User: How can a nanobody cover a patch where exposed aromatic and aliphatic side chains sit among charged groups and backbone atoms that need polar partners? The target is a bacterial BrnT family toxin.

Target sequence: MVYTKNKSFSFEWDNLKSEKNLKKHGVSFELAMTVFDDPWAWITTDEKHSTVTEVREWIVGLSDNGVLVVVFTKRLHGKVYRIISARAASRRERRIYEDFKKLSF

Starting nanobody: QLQLVESGGGLVQAGGSLRLSCTASGRTDNMGWFRQGPGKEREFVALIMVSIGKTYYADSVKGRFTISRDNAKNTLYLQMNSLKSEDTAVYYCAAAYFDRDLEEMYVYWGKGTRVTVSS

A model of the two together, with the target as the first chain:
Amino acid sequence: MVYTKNKSFSFEWDNLKSEKNLKKHGVSFELAMTVFDDPWAWITTDEKHSTVTEVREWIVGLSDNGVLVVVFTKRLHGKVYRIISARAASRRERRIYEDFKKLSF
Amino acid sequence: QLQLVESGGGLVQAGGSLRLSCTASGRTDNMGWFRQGPGKEREFVALIMVSIGKTYYADSVKGRFTISRDNAKNTLYLQMNSLKSEDTAVYYCAAAYFDRDLEEMYVYWGKGTRVTVSS
């Protein structure tokens, strides 16, 4: 599945993984894409699940329905973001998100 | 320990330009510029999400300031154009690191570089 949100980049994902993620976490990858529009999102490397050939990253931010943690990787020199998983942020993760947002105000 | 070293501050006349630099001693994913004017609290200036290249600006600097990063040099920049007296401040580079095991956000600050805008 390929979605183009703006001129700079697009999204992709495995449809079977998207279906499993929705059953497991209640979060669609379509919803997960909306986190990338949050100016106050933060990104970190997922070193535990990264390999030499695939660097996985977290983006934590406000979606159209709540704060999510989205795991993604970059393809084609950052022109494509592949969504790997998505879930609602925990209470602690949400507090970290809110505290990080406060640094910007 | 992550170290952030700013440079490029100085005295400039209103309407002029300056470019600030911040070199990081290690890998960073989330970086920004903040400033503190005389008698004021520190305020947000600009932010870059380094991994995806998205940038955000305080309303007071939009259209005049540009944040950017040279990944090869591990250096963050702030290009400041059309400077005004109210831009006079100490400018701080900041970076954030999230430790997933401890579930904690660590914020690192540079020592700051002074910008004075005269009329």

Advisor: It has to bury greasy surface while replacing the hydrogen bonds that polar groups lose with water. All structures and outcomes here are computed, by predicting each complex and assessing its interface, rather than measured. Numbering runs sequentially along each chain, not by an antibody scheme, and every substitution is in the binder.

User: What does N30->Q + Y56->L do?

Advisor: The modelled interface improves, making this the current lead. In the binder's first loop, Q30 keeps the contact with target W42 and reaches F100, though the hydrogen bond to the I43 backbone is absent here. Binder L56 adds target W40 to the existing P39 contact. Wider aromatic coverage may help, but neither substitution is isolated.

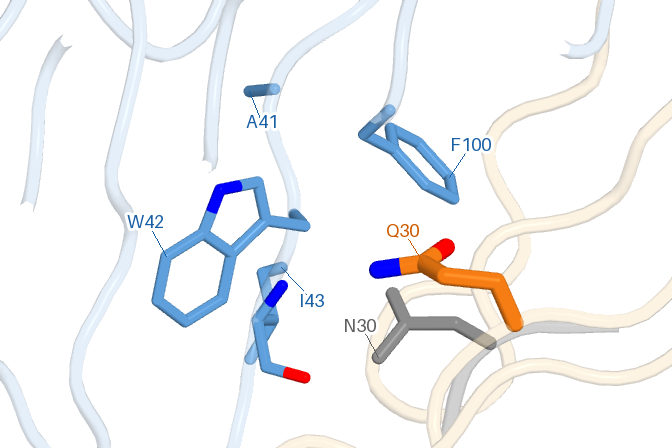
N30->Q near target W42, I43 and F100, with the old side chain gray, the new one orange and target residues blue. Here and below, any dashes link polar atoms that lie close in one sampled model; a bond that most other predictions lack is treated as absent in the text.

User: What about M49->I + K54->S + L56->Y?

Advisor: The interface deteriorates sharply, so the lead stays. Binder position 49 trades target P39 and A41 for I43, while position 54 remains marginal. Restoring tyrosine at 56 gives up target W40, suggesting that leucine fits this patch better.

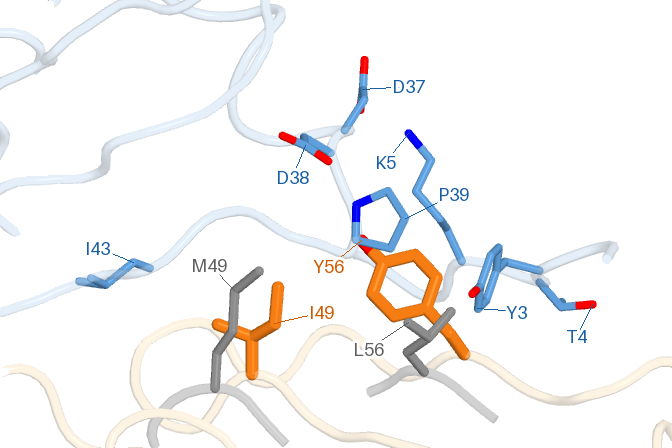
M49->I and L56->Y beside target P39 and I43.

User: And R27->L + D29->K + L47->F?

Advisor: This step makes the interface deteriorate and is dropped. Binder L27 cannot keep arginine's salt bridge to target E47 or its hydrogen bond to T44. Binder K29 exchanges its T44 bond for bonds to target T45 and E57, and F47 contacts target F100 instead of W40. The new partners apparently fail to repay the losses.

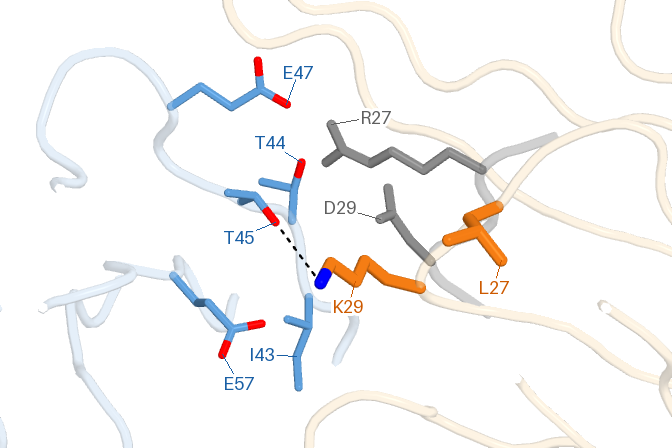
D29->K and R27->L near target T44, T45, E47 and E57.

User: How does R100->T + E103->Q fare?

Advisor: It improves the modelled interface, and both substitutions carry forward. In the binder's third loop, T100 stays against target W58 but loses the D46 salt bridge. Binder Q103 gives up a salt bridge to target R92, keeps the backbone hydrogen bond, and gains a hydrogen bond to E93. A neutral amide plausibly suits these adjacent, opposite charges.

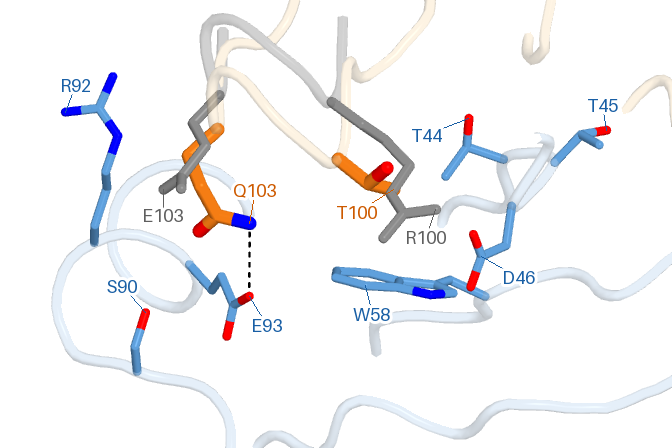
E103->Q and R100->T with target D46, W58, R92 and E93.

User: What follows from M49->I + S51->A + Q103->E?

Advisor: A severe deterioration, with no reliable placement of the binder. In the lead, which stands, S51 hydrogen-bonds to target E57 and K74. Alanine lacks the hydroxyl, and binder E103 would return a negative charge beside target E93, but both explanations are inferences.

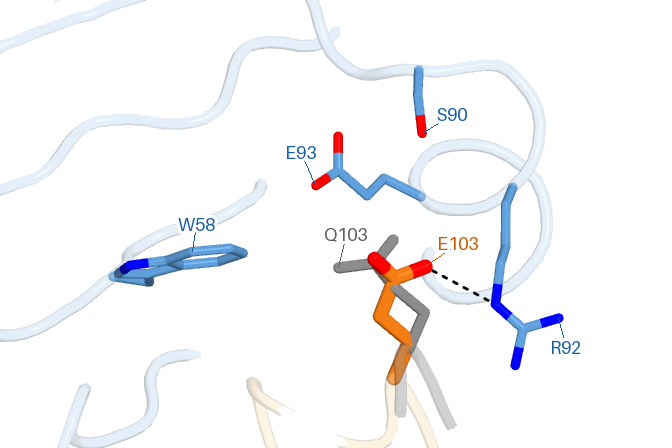
Q103->E with target R92 and E93.

User: What happens with D29->S + F98->W?

Advisor: The interface deteriorates greatly, and neither is kept. Binder S29 still hydrogen-bonds to target T44. Binder W98 retains target W42, T44 and I96, loses W58, and reaches V60 and E93. The larger ring may fit poorly, though the contacts do not explain so large a drop.

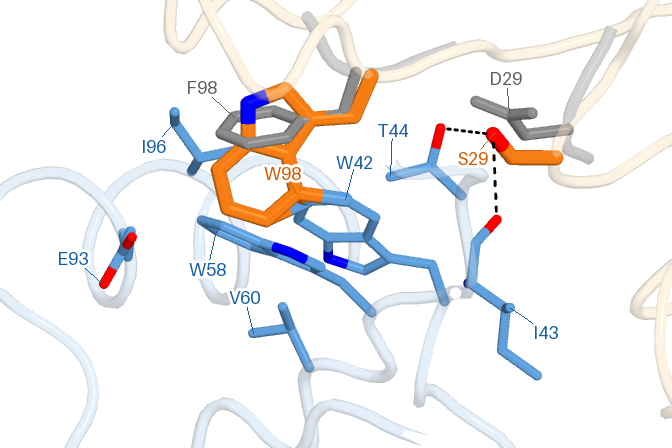
F98->W and D29->S among target W42, T44, W58 and I96.

User: And S51->T + F98->N?

Advisor: The modelled interface deteriorates heavily, leaving the lead unchanged. There is no trustworthy arrangement from which to read new contacts. Asparagine removes the binder ring that lies against target W42, W58 and I96, while threonine's extra methyl may crowd the hydroxyl's site by target E57 and K74.

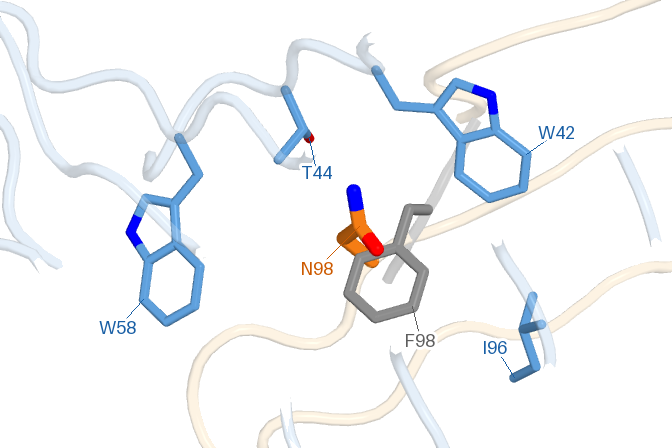
F98->N with target W42, T44, W58 and I96.

User: How about Q30->N + K54->S + L56->Y?

Advisor: The interface deteriorates, so the step is set aside. Binder N30 still touches target W42 and F100 but lacks the I43 backbone hydrogen bond that Q30 makes in the current lead. Binder S54 loses a bond to the target's F36 backbone, and Y56 again loses target W40. Any of these could contribute.

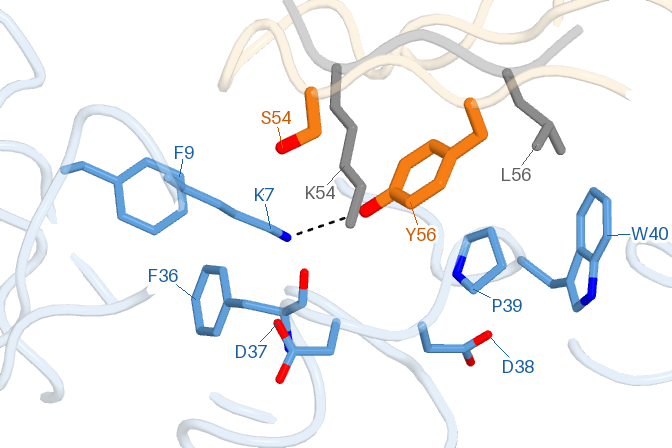
L56->Y and K54->S near target F36, P39 and W40.

User: What does M49->V + I52->Y give?

Advisor: A large deterioration, and the lead holds. The shorter binder V49 no longer reaches target A41 and I43. In the second loop, Y52 leaves target Y81 and hydrogen-bonds to E57 and K74, while binder S51 loses its side-chain bond to that lysine. Tyrosine may be competing for serine's partners.

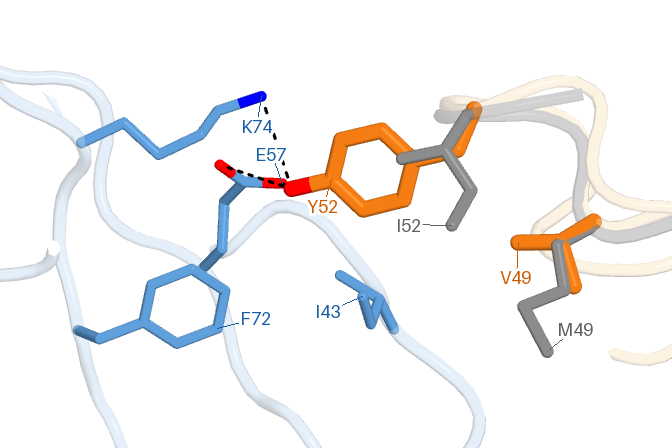
I52->Y and M49->V near target I43, E57 and K74, with the old binder laid onto the new pose.

User: And M49->T + S51->E?

Advisor: The interface deteriorates badly, and the pair is discarded. The prediction cannot place the binder with confidence. Threonine may fall short of methionine's contacts with target A41 and I43, and glutamate would put a negative charge where a small hydroxyl meets target E57.

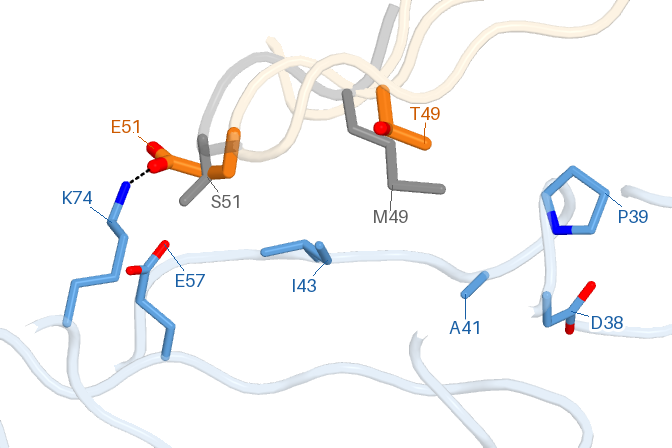
S51->E and M49->T with target A41, I43, E57 and K74.

User: What comes of L56->I + F98->P?

Advisor: The modelled interface deteriorates steeply, with no dependable binding geometry, so the lead remains. Proline has neither an aromatic ring nor a backbone NH, and could disturb binder F98's backbone hydrogen bond to target T44. What isoleucine does at target P39 and W40 cannot be read.

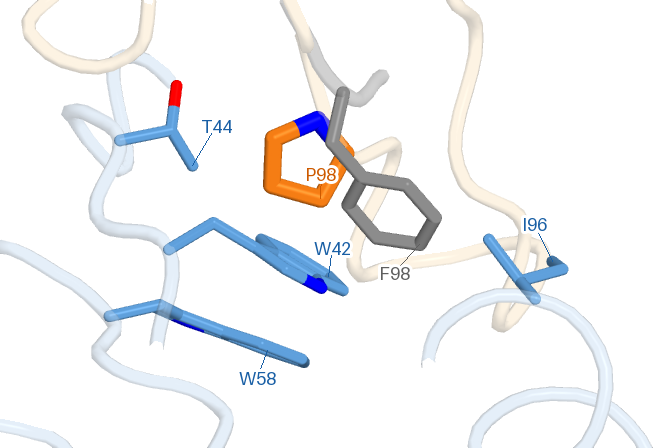
F98->P with target W42, T44, W58 and I96.

User: What about D101->S + E104->T + V107->Y?

Advisor: The interface improves, and this becomes the current lead. Binder position 101 only grazes target K48 before and after. Binder T104 turns a faint contact with target R92 into a hydrogen bond, and Y107 rests against target F100, whereas valine merely brushes F105. Either gain could matter.

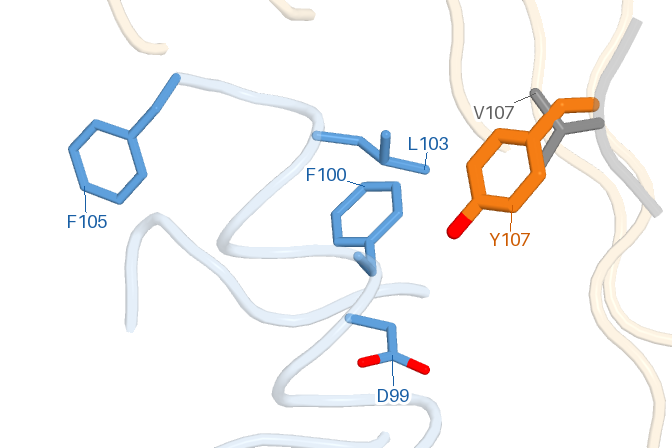
V107->Y near target F100, L103 and F105.

User: How does I52->Y + M105->F + Y107->M turn out?

Advisor: The interface deteriorates drastically, and none is retained. The binder's placement is too uncertain to give new contacts. In the lead, I52 meets target I43, F72 and Y81, M105 meets target W42 and I96, and Y107 meets target F100. Rigid rings may not fit where isoleucine and methionine do.

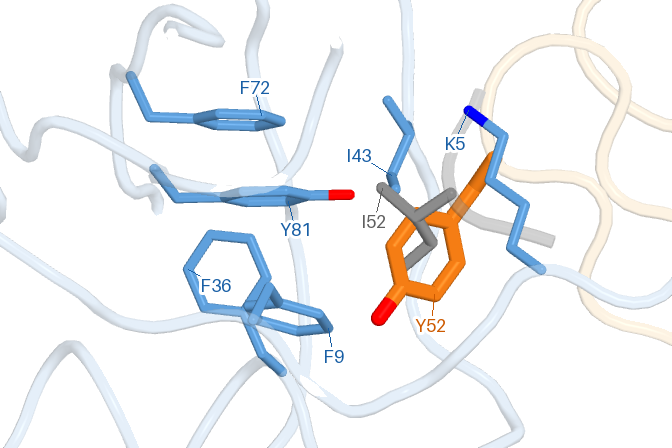
I52->Y with target I43, F72 and Y81.

User: And K54->F + F98->L?

Advisor: A strong deterioration leaves the lead in place. Binder F54 replaces glancing contacts with packing against target K5 and F9. Binder L98 keeps target W42 and T44 but loses W58, I96 and the backbone hydrogen bond, suggesting that leucine underfills this site.

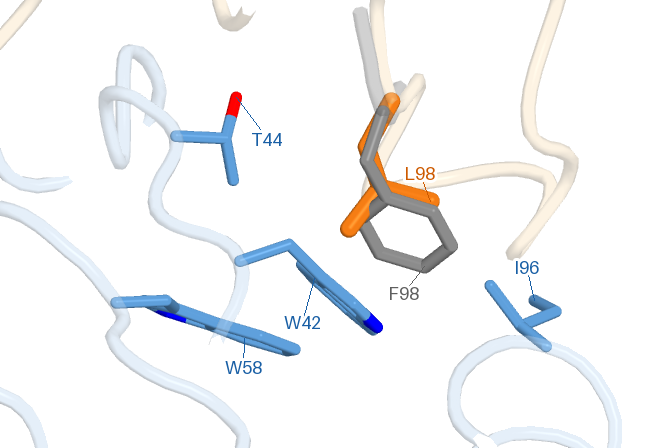
F98->L among target W42, T44, W58 and I96.

User: What is the effect of Q103->G + Y107->V?

Advisor: The modelled interface deteriorates, so glutamine and tyrosine stay. Binder G103 preserves the backbone hydrogen bond to target R92 but has no side chain to lie along it or bond to E93. Binder V107 loses target F100. The two costs cannot be separated.

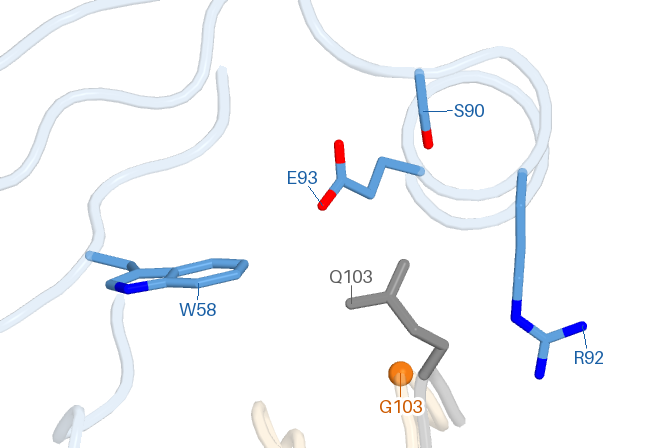
Q103->G beside target R92 and E93.

User: How about S51->M + T100->L?

Advisor: The interface deteriorates markedly, and the step is not adopted. Binder M51 touches target I43 and E57 but loses serine's hydrogen bonds to E57 and K74, possibly leaving those charges poorly compensated. Binder L100 adds target D46 to its W58 contact, while binder Q103 loses its hold on target E93.

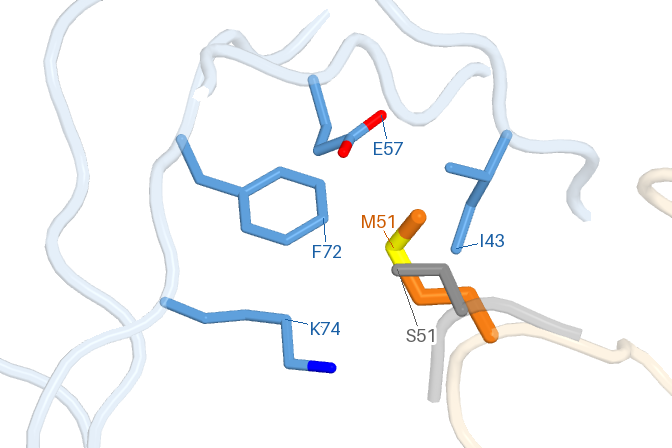
S51->M near target I43, E57 and K74.

User: And Y97->F + M105->L?

Advisor: The interface deteriorates by a wide margin, and the lead is unchanged. Binder position 97 loses only a faint contact with target T44. Binder L105 keeps target I96 but trades W42 for F100. Methionine's flexible reach may matter, though these modest shifts do not fully explain the result.

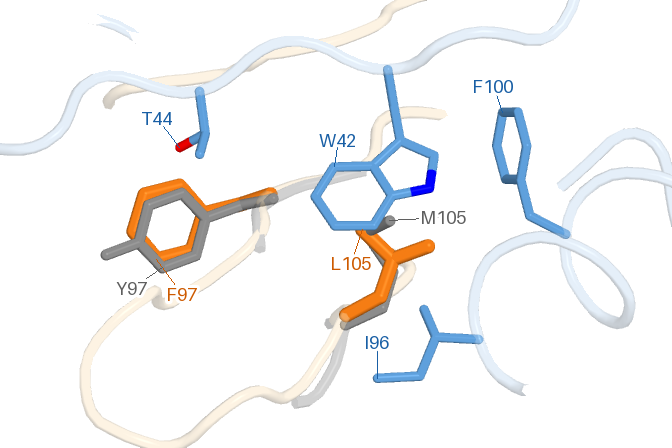
M105->L and Y97->F with target W42, T44, I96 and F100.

User: Which design is best overall?

Advisor: The current lead, carrying N30->Q + Y56->L + R100->T + D101->S + E103->Q + E104->T + V107->Y. Its interface is confidently predicted and greatly improved over the start.

Final sequence: QLQLVESGGGLVQAGGSLRLSCTASGRTDQMGWFRQGPGKEREFVALIMVSIGKTLYADSVKGRFTISRDNAKNTLYLQMNSLKSEDTAVYYCAAAYFDTSLQTMYYYWGKGTRVTVSS

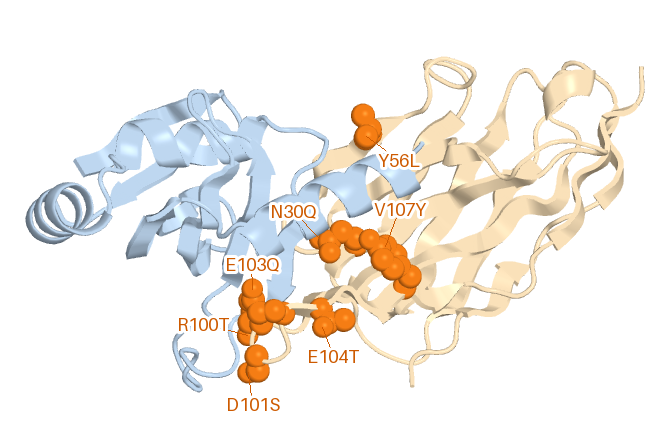
The whole final complex, with the target pale blue, the binder pale orange and side chains that differ from the start as orange spheres.

User: What does this target want from a binder?

Advisor: The predictions favor closely fitted hydrophobic side chains: binder F98 against target W42, W58 and I96, flexible M105 against target W42 and I96, M49 over target A41 and I43, and I52 by target F72 and Y81. Around these, they favor binder L56 at target P39 and W40, with Q30 and Y107 at target F100.

Near the target's charges, they favor neutral hydrogen-bonding groups: small S51 for target E57 and K74, Q103 for target R92 and E93, and T104 for target R92. Salt bridges need not all be preserved.

They disfavor reshaping binder F98, branching at 49 or 105, tyrosine at 52 or 56, and replacing S51. Because every step combines substitutions, these preferences are inferred from patterns rather than established for single positions.